Antibody Fv variants against tetrahydropyridine dicarboxylate N-succinyltransferase

The target is 2,3,4,5-tetrahydropyridine-2,6-dicarboxylate N-succinyltransferase from Pseudomonadota.

Target sequence: MQQLQNVIESAFERRADITPANVDTVTREAVNQVISLLDSGALRVAEKVDGQWVTHQWLKKAVLLSFRINDNQVIDGAESRYFDKVPMKFADYDEARFQKEGFRVVPPAAVRQGAYIARNTVSDAVLCEHRRLR

Starting Fv, numbered sequentially along each chain: VH: QLQLQESGPGLVKPSETLTLTCTVSGGSISDPGSFWVWIRQPPGKGLEWIGHILVFGTANYNPSLKSRVTVSVDTSKNQFSLKLNSVAATDTALYYCARAREVSLNLMIGIWGQGTLVTVSS VL: QSALTQPASVSGSPGQSITISCTGTSSNIGGPGGASWYQQHPGKAPELMIYKVSERPSGVSDRFSGSKSGNTASLTISGLQAEDEADYYCSSRDNNRNLVFGGGTKLTVL

Predicted complex (target, then binder):
Amino acid sequence: MQQLQNVIESAFERRADITPANVDTVTREAVNQVISLLDSGALRVAEKVDGQWVTHQWLKKAVLLSFRINDNQVIDGAESRYFDKVPMKFADYDEARFQKEGFRVVPPAAVRQGAYIARNTVSDAVLCEHRRLR
Amino acid sequence: QLQLQESGPGLVKPSETLTLTCTVSGGSISDPGSFWVWIRQPPGKGLEWIGHILVFGTANYNPSLKSRVTVSVDTSKNQFSLKLNSVAATDTALYYCARAREVSLNLMIGIWGQGTLVTVSS
Amino acid sequence: QSALTQPASVSGSPGQSITISCTGTSSNIGGPGGASWYQQHPGKAPELMIYKVSERPSGVSDRFSGSKSGNTASLTISGLQAEDEADYYCSSRDNNRNLVFGGGTKLTVL
């Protein structure tokens, strides 16, 4: 965790020079791992610690870096197509995984990678990204 | 000074799994800028990259070996490991562990272990 | 078969200059990372001689130089000495960040 934070903080200081084409492997992998941890709910940008809300700035920095290291791509949906840097969270989910996770995703909800959906959530996933939408 | 030492069996039977361990001394495996690399060299032949791993647990593998290979890190022991499944005679080689760094998207392998010979034979 | 093509052998006399070529594609040698070069004496582990096309690590003689033109990298050894007799490997990274090696070149000093 501390190693991830150190890499993210260092890369953020030089972010103006980072592009999808030139980003070093360590920075790309650290950003991808932070996004994966946010997606799984293992990390949260804001959380309660000892009864107080804490915002983890380095996680926000990782999200901002993810926009610098990725280009837009065409993403096919059932009803439409998208052109976005961030893939859809459930692109590779099967029925067993949805059952295990314990939430519903109601059409036409769009849920981006990095969003976390709590168990027993119903029809709350409309446009979900690294920040909360409800 | 950072040093690497391979350890593992010198002889493995066909169809079995080869497991090698690289012990890191004089430095920390937890360095986030370090690529922990496995490379092999069949007798009298050239170098072949097997795979590498960053301390974050992210691994990258030679496509020709990807279905049979796993590289892992054990930070508590300051070690990283190679597991190669279903070995055959063509897997007989001198196996190196190494540490690399990335500079301008190029990978420079500056520190090598001594190598350990693994023979695949009945 | 190696992803990068090197001559199987080269030879030279002491004091001469020799060049070893390494030909790949636009996805590896021709890409932004270029090439690295390794020297391997018999029975020994490889040693990094050149990285980032033309950079020398500390302790490597300035008799060793590297360059690239298009998809071909070159290692030049000037003032050839007996101890330069070794195998030489080029290496690069491709667009998928896979590490690739050339087949190796045996340098003989006559």
């Amino acid at each position: 965790m501390q190693q991830l934070q150190n890499v993210i903080e260092s890369a953020f200081e030089r972010r103006a020079d980072i592009t999808p084409a030139n980003v070093d492997t360590v920075t790309r992998e650290a950003v991808n791992q932070v996004i994966s941890l946010l997606d799984s709910g293992a990390l949260r940008v804001a959380e309660k610690v000892d009864g107080q809300w804490v915002t983890h700035q380095w996680l926000k920095k990782a999200v901002l870096l993810s926009f610098r290291i990725n280009d837009n791509q065409v993403i096919d949906g059932a009803e439409s197509r998208y052109f976005d840097k961030v893939p859809m969270k459930f692109a590779d989910y099967d029925e067993a995984r949805f059952q295990k996770e314990g939430f519903r995703v109601v059409p036409p909800a769009a849920v981006r990678q990095g969003a976390y959906i709590a168990r027993n959530t119903v029809s709350d996933a409309v446009l979900c990204e690294h920040r909360r939408l409800r | 000074q950072l040093q690497l030492q391979e350890s593992g069996p010198g002889l493995v039977k066909p169809s079995e799994t080869l497991t090698l361990t690289c012990t890191v001394s004089g430095g920390s495996i937890s360095d986030p800028g370090s690529f922990w690399v496995w490379i092999r060299q069949p007798p009298g032949k050239g170098l072949e990259w097997i795979g590498h791993i960053l301390v974050f647990g992210t691994a990258n593998y030679n496509p020709s070996l990807k279905s049979r290979v796993t590289v892992s890190v054990d930070t508590s022991k300051n070690q990283f490991s190679l597991k190669l499944n279903s070995v055959a005679a063509t897997d007989t080689a001198l196996y190196y562990c190494a540490r690399a760094r990335e500079v301008s998207l190029n990978l420079m392998i500056g520190i090598w272990g001594q190598g350990t010979l693994v023979t695949v034979s009945s | 078969q190696s992803a990068l093509t090197q001559p199987a052998s080269v030879s030279g006399s002491p004091g001469q200059s020799i060049t070893i070529s390494c030909t790949g594609t636009s996805s590896n040698i021709g890409g932004p990372g270029g090439a690295s070069w390794y020297q391997q004496h018999p029975g020994k582990a490889p040693e990094l001689m050149i990285y980032k096309v033309s950079e020398r690590p500390s302790g490597v003689s300035d008799r060793f130089s590297g360059s690239k033109s298009g998809n071909t990298a070159s290692l030049t050894i000037s003032g050839l000495q007996a101890e330069d007799e070794a195998d030489y490997y080029c290496s690069s990274r491709d667009n998928n960040r896979n590490l690739v090696f050339g087949g190796g070149t045996k340098l003989t000093v006559l």

All structures and binding outcomes here are computed predictions, and none comes from an experiment.

1. Changing VH glutamate 102 to tyrosine gives weaker predicted binding than the starting baseline. In CDR-H3, Glu102 lies against target Asp24 and Thr25 and hydrogen-bonds to the threonine's backbone and side chain. The mutant cannot be placed reliably on the target. Those bonds probably outweigh the cost of holding a carboxylate near the negative Asp24.

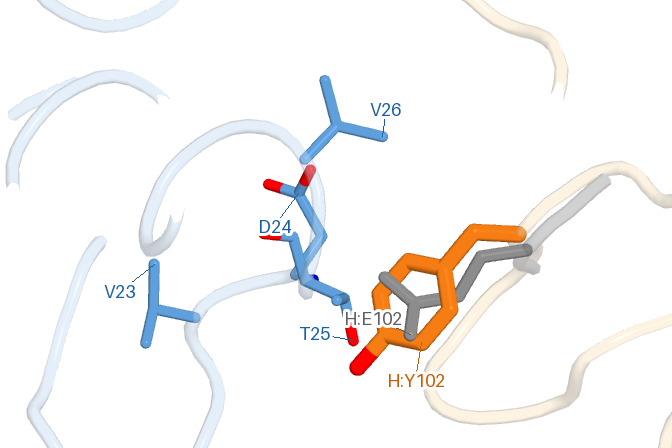
VH glutamate 102 (gray) to tyrosine (orange), overlaid on the baseline pose, with target Val23, Asp24, Thr25 and Val26 in blue. In every panel, a dashed line is a polar contact in that particular model; the discussion ignores those that don't recur across predictions.

2. With VH glycine 33 to alanine and glutamate 102 to isoleucine, the mutant is a poorer predicted binder. Its binding mode is uncertain. In the baseline, Gly33 of CDR-H1 only grazes target Val26. An isoleucine side chain cannot reproduce the glutamate's hydrogen bonds to target Thr25, a plausible cost, although neither edit is tested alone.

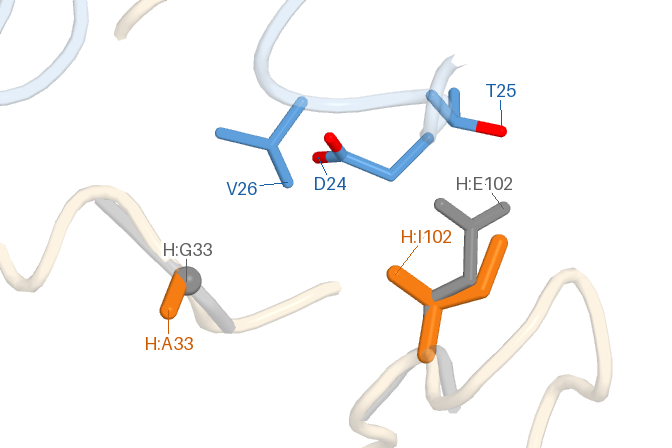
VH glycine 33 to alanine and glutamate 102 to isoleucine, overlaid on the baseline pose beside target Asp24, Thr25 and Val26.

3. Pairing VH glycine 33 to valine with phenylalanine 56 to threonine weakens predicted binding. Phe56, in CDR-H2, rests on a nonpolar helical patch formed by target Leu4, Val7 and Ala30. A small, polar threonine would probably cover it less well, but no dependable complex emerges, and the valine may also contribute.

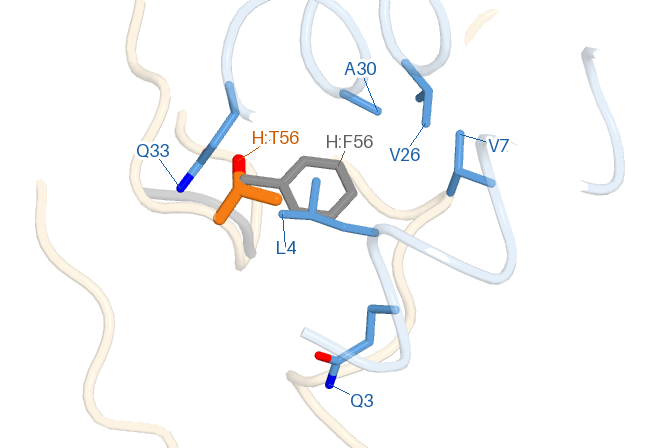
VH phenylalanine 56 to threonine, overlaid on the baseline pose near target Leu4, Val7 and Ala30.

4. VH phenylalanine 56 to isoleucine, together with leucine 105 to arginine, yields a poorer predicted binder. Position 56 stays nonpolar but loses its broad ring, while Leu105 of CDR-H3, which lies against target Asn22, gives way to a charged side chain. Either change could matter, and the mutant's placement is too uncertain to tell.

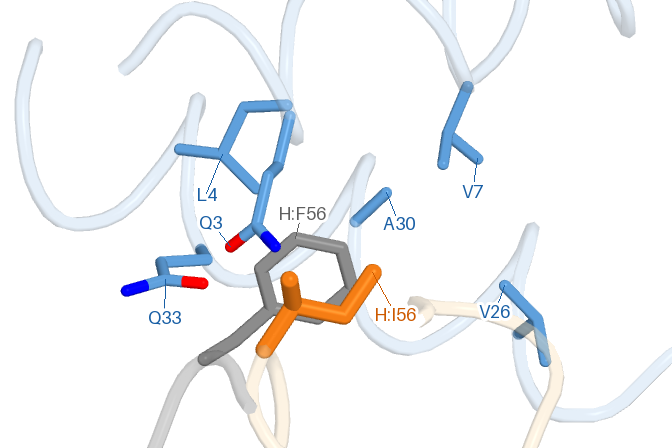
VH phenylalanine 56 to isoleucine, near target Leu4, Val7 and Ala30.

5. The edit of VH glycine 33 to tyrosine makes predicted binding much stronger. Where glycine scarcely reaches target Val26, tyrosine packs against it, and VH Phe56 gains contact with the same valine. The ring appears to fill vacant space and help bury this nonpolar side chain. The mutant becomes the baseline.

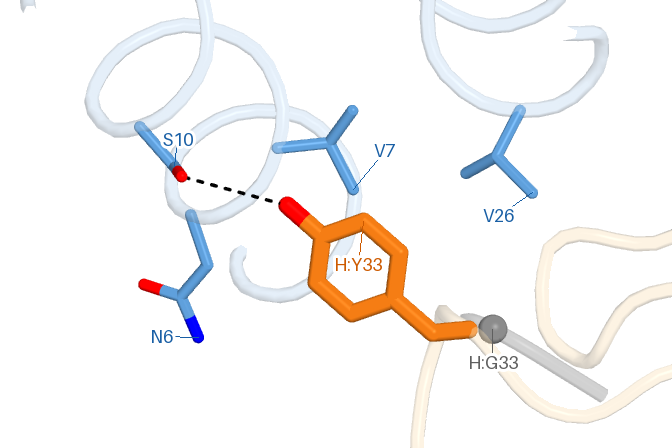
VH glycine 33 to tyrosine, with target Asn6, Val7, Ser10 and Val26.

6. Changing VH phenylalanine 35 to glycine produces a far poorer predicted binder. In CDR-H1, Phe35 covers target Thr25 and Val26, and without it the Fv has no convincing position. The loss of this packing is the likely cause, perhaps compounded by glycine's flexibility.

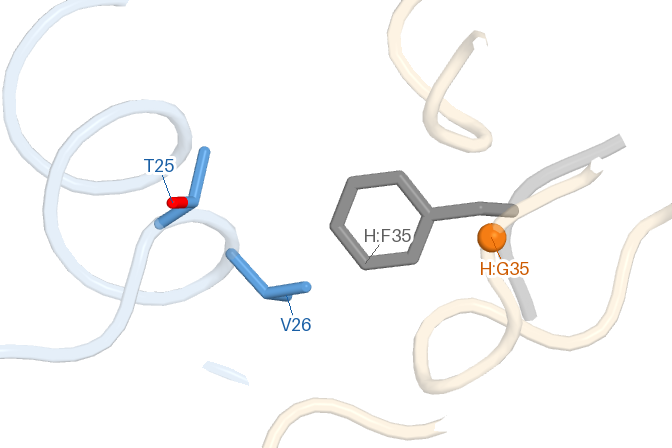
VH phenylalanine 35 to glycine, with target Thr25 and Val26.

7. After the edits of VH threonine 58 to aspartate and leucine 105 to isoleucine, predicted binding is much weaker. Thr58, in CDR-H2, packs against target Glu29 and hydrogen-bonds to target Gln33, whereas aspartate only brushes Glu29. Ile105 trades packing on target Asn22 for glancing contact with Asn22 and Val23. Repulsion between the carboxylates is a reasonable explanation, but its share cannot be isolated.

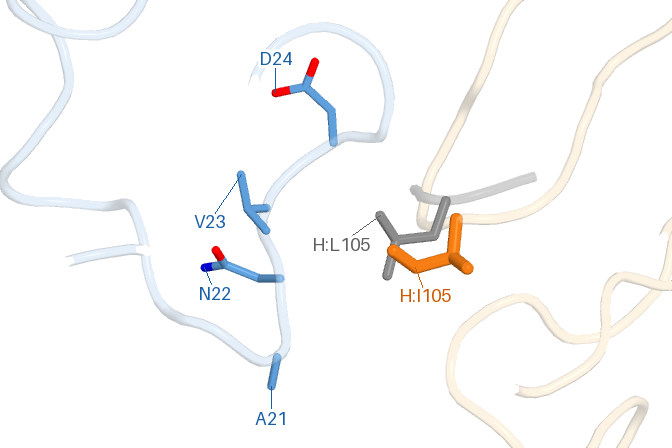
VH leucine 105 to isoleucine, beside target Ala21, Asn22, Val23 and Asp24.

8. The mutant carrying VH leucine 54 to isoleucine and threonine 58 to arginine is a poorer predicted binder. Ile54, in CDR-H2, keeps the contact with target Val26 and adds Glu29. Arg58 forms a salt bridge with that glutamate and gives up the bond to target Gln33. Elsewhere, VH Phe56 gains packing on target Val7, and VL Arg97 a hydrogen bond to the backbone of target Val23. These mostly favorable contacts do not explain the outcome.

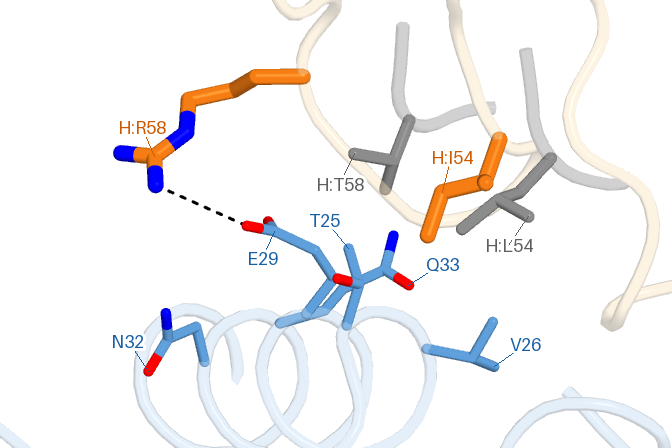
VH leucine 54 to isoleucine and threonine 58 to arginine, near target Val26, Glu29 and Gln33.

9. Changing VH threonine 58 to histidine leaves predicted binding about the same. Histidine still packs against target Glu29 and now hydrogen-bonds to it in place of target Gln33, apparently an even exchange. The baseline keeps threonine.

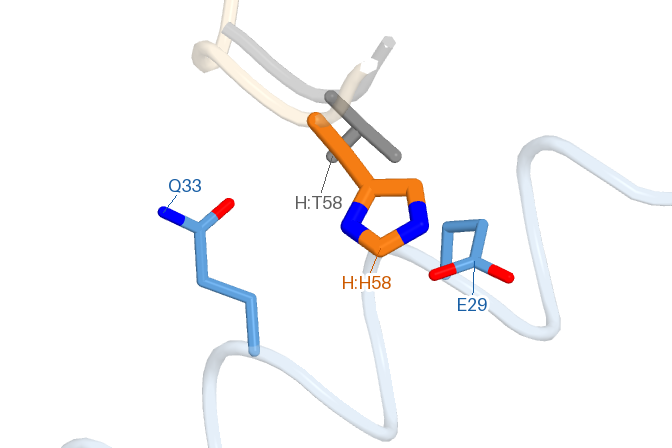
VH threonine 58 to histidine, with target Glu29 and Gln33.

10. With VH glutamate 102 to histidine, predicted binding is far weaker. The edit removes the like charge beside target Asp24, yet the mutant has no reliable binding mode. As with tyrosine at this position, a ring capable of hydrogen bonding seems a poor substitute for a carboxylate that engages both the backbone and the hydroxyl of target Thr25.

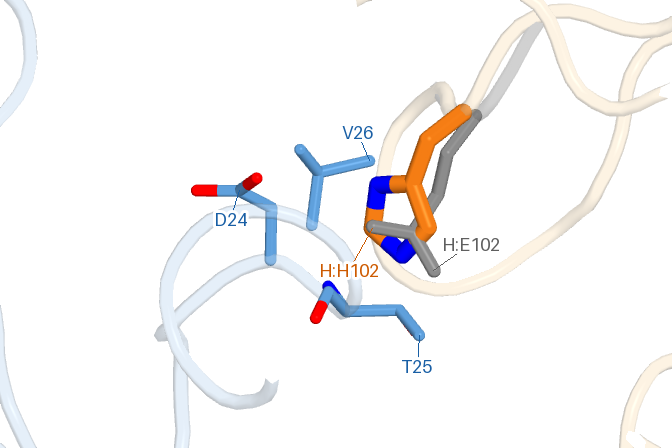
VH glutamate 102 to histidine, overlaid on the baseline pose beside target Asp24, Thr25 and Val26.

11. Combining VH serine 30 to asparagine with threonine 58 to serine gives a better predicted binder. In CDR-H1, Ser30 hardly meets target Gln3, while Asn30 packs against it and hydrogen-bonds to it through its own backbone. Ser58 stays against target Glu29 and bonds to it instead of Gln33. Histidine makes the same switch without benefit, which hints at a role for Asn30 but does not establish one. Both edits enter the baseline.

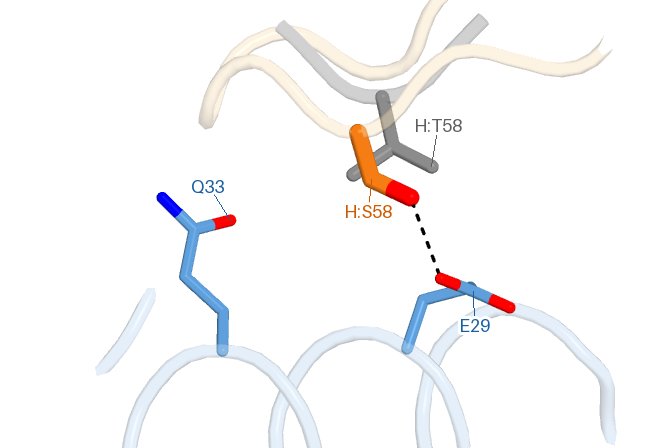
VH threonine 58 to serine, with target Glu29 and Gln33.

12. VH proline 32 to alanine and valine 55 to serine together strengthen predicted binding. In CDR-H1, Ala32 retains the proline's contact with target Gln3 but not with Val7. In CDR-H2, Ser55 replaces nonpolar packing on that glutamine with a hydrogen bond. A hydroxyl may suit the amide better, and removing proline may let the loop adjust. Both edits are carried forward.

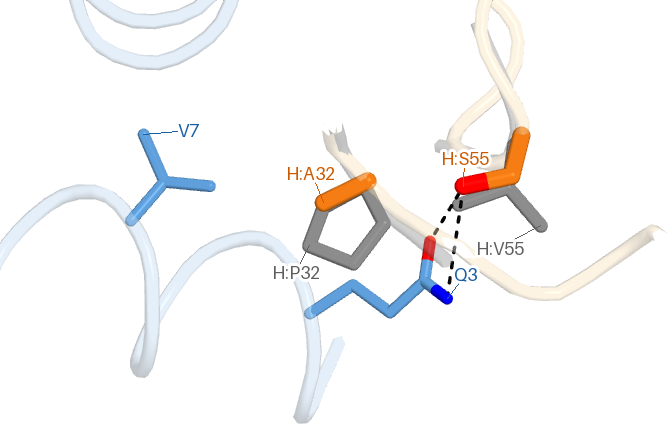
VH proline 32 to alanine and valine 55 to serine, with target Gln3 and Val7.

13. Changing VH alanine 32 to histidine and leucine 105 to serine makes a much poorer predicted binder. His32 reaches beyond target Gln3 to Asn6 and Val7, while Ser105 loses the leucine's light contact with the target loop from Ala21 to Asp24. Also lost are the backbone bond from VH Asn30 to target Gln3, the packing of VH Tyr33 on target Val7, and the bond from VL Arg97 to the backbone of target Val23. The bulkier histidine may displace its neighbors, or the leucine may be needed to support CDR-H3.

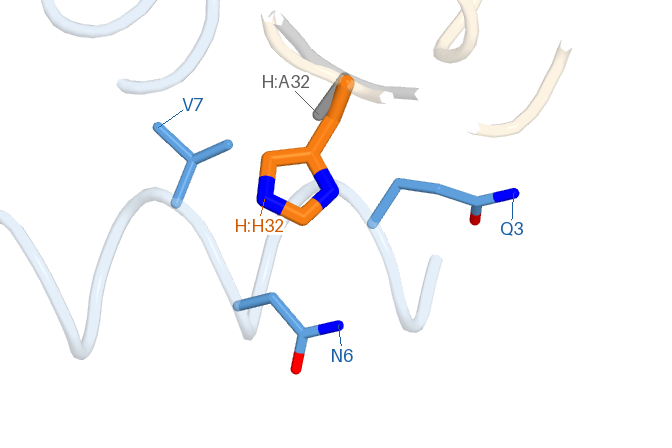
VH alanine 32 to histidine, with target Gln3, Asn6 and Val7.

14. For VH phenylalanine 35 to arginine plus glutamate 102 to arginine, predicted binding is much weaker. Although Arg102 might be expected to attract target Asp24, no trustworthy complex results. The edits remove both the ring over target Thr25 and Val26 and the carboxylate bonded to Thr25, and long cationic side chains probably replace neither.

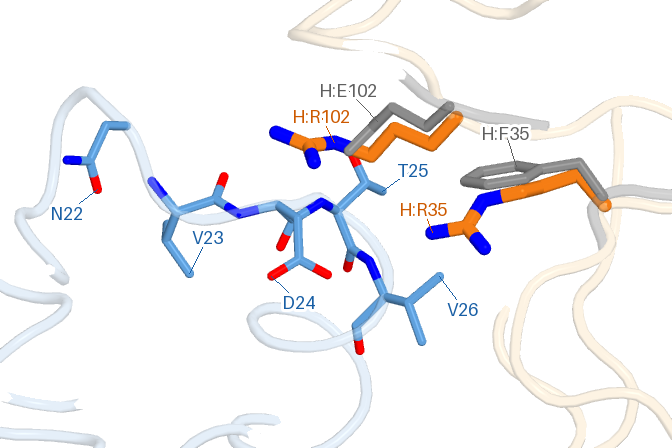
VH phenylalanine 35 to arginine and glutamate 102 to arginine, overlaid on the baseline pose near target Asp24, Thr25 and Val26.

The best design is mutant 12, which carries VH Asn30, Ala32, Tyr33, Ser55 and Ser58. It is a far better predicted binder than the starting Fv, and its interface is modelled with moderate confidence.

Final sequence: VH: QLQLQESGPGLVKPSETLTLTCTVSGGSINDAYSFWVWIRQPPGKGLEWIGHILSFGSANYNPSLKSRVTVSVDTSKNQFSLKLNSVAATDTALYYCARAREVSLNLMIGIWGQGTLVTVSS VL: QSALTQPASVSGSPGQSITISCTGTSSNIGGPGGASWYQQHPGKAPELMIYKVSERPSGVSDRFSGSKSGNTASLTISGLQAEDEADYYCSSRDNNRNLVFGGGTKLTVL

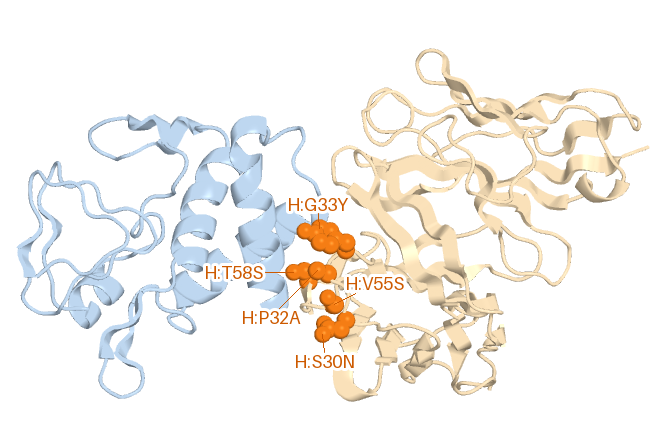
The final complex, with the target pale blue, the Fv pale orange and the side chains that differ from the start as orange spheres.

The predictions favor an aromatic cluster around target Val26. VH Tyr33 also covers target Val7, VH Phe35 covers Thr25, and VH Phe56 extends to Leu4, Glu29 and Ala30, with VH Leu54 packing alongside. Hydrogen bonds border this core. Target Thr25 is best served by glutamate at VH 102, joined by VL Arg93 and Arg97 of CDR-L3. Target Gln3 is well matched by polar VH Asn30 and Ser55 with a small Ala32, although these come from paired edits. At VH 58, facing target Glu29, serine, threonine and histidine are all accommodated.

The predictions argue most clearly against replacing VH Glu102, despite its acidic neighbor, or leaving VH 33 or 35 without a side chain. On the less certain evidence of paired edits, they also disfavor removing the ring at VH 56, placing either charge at VH 58, introducing histidine at VH 32 and replacing VH Leu105.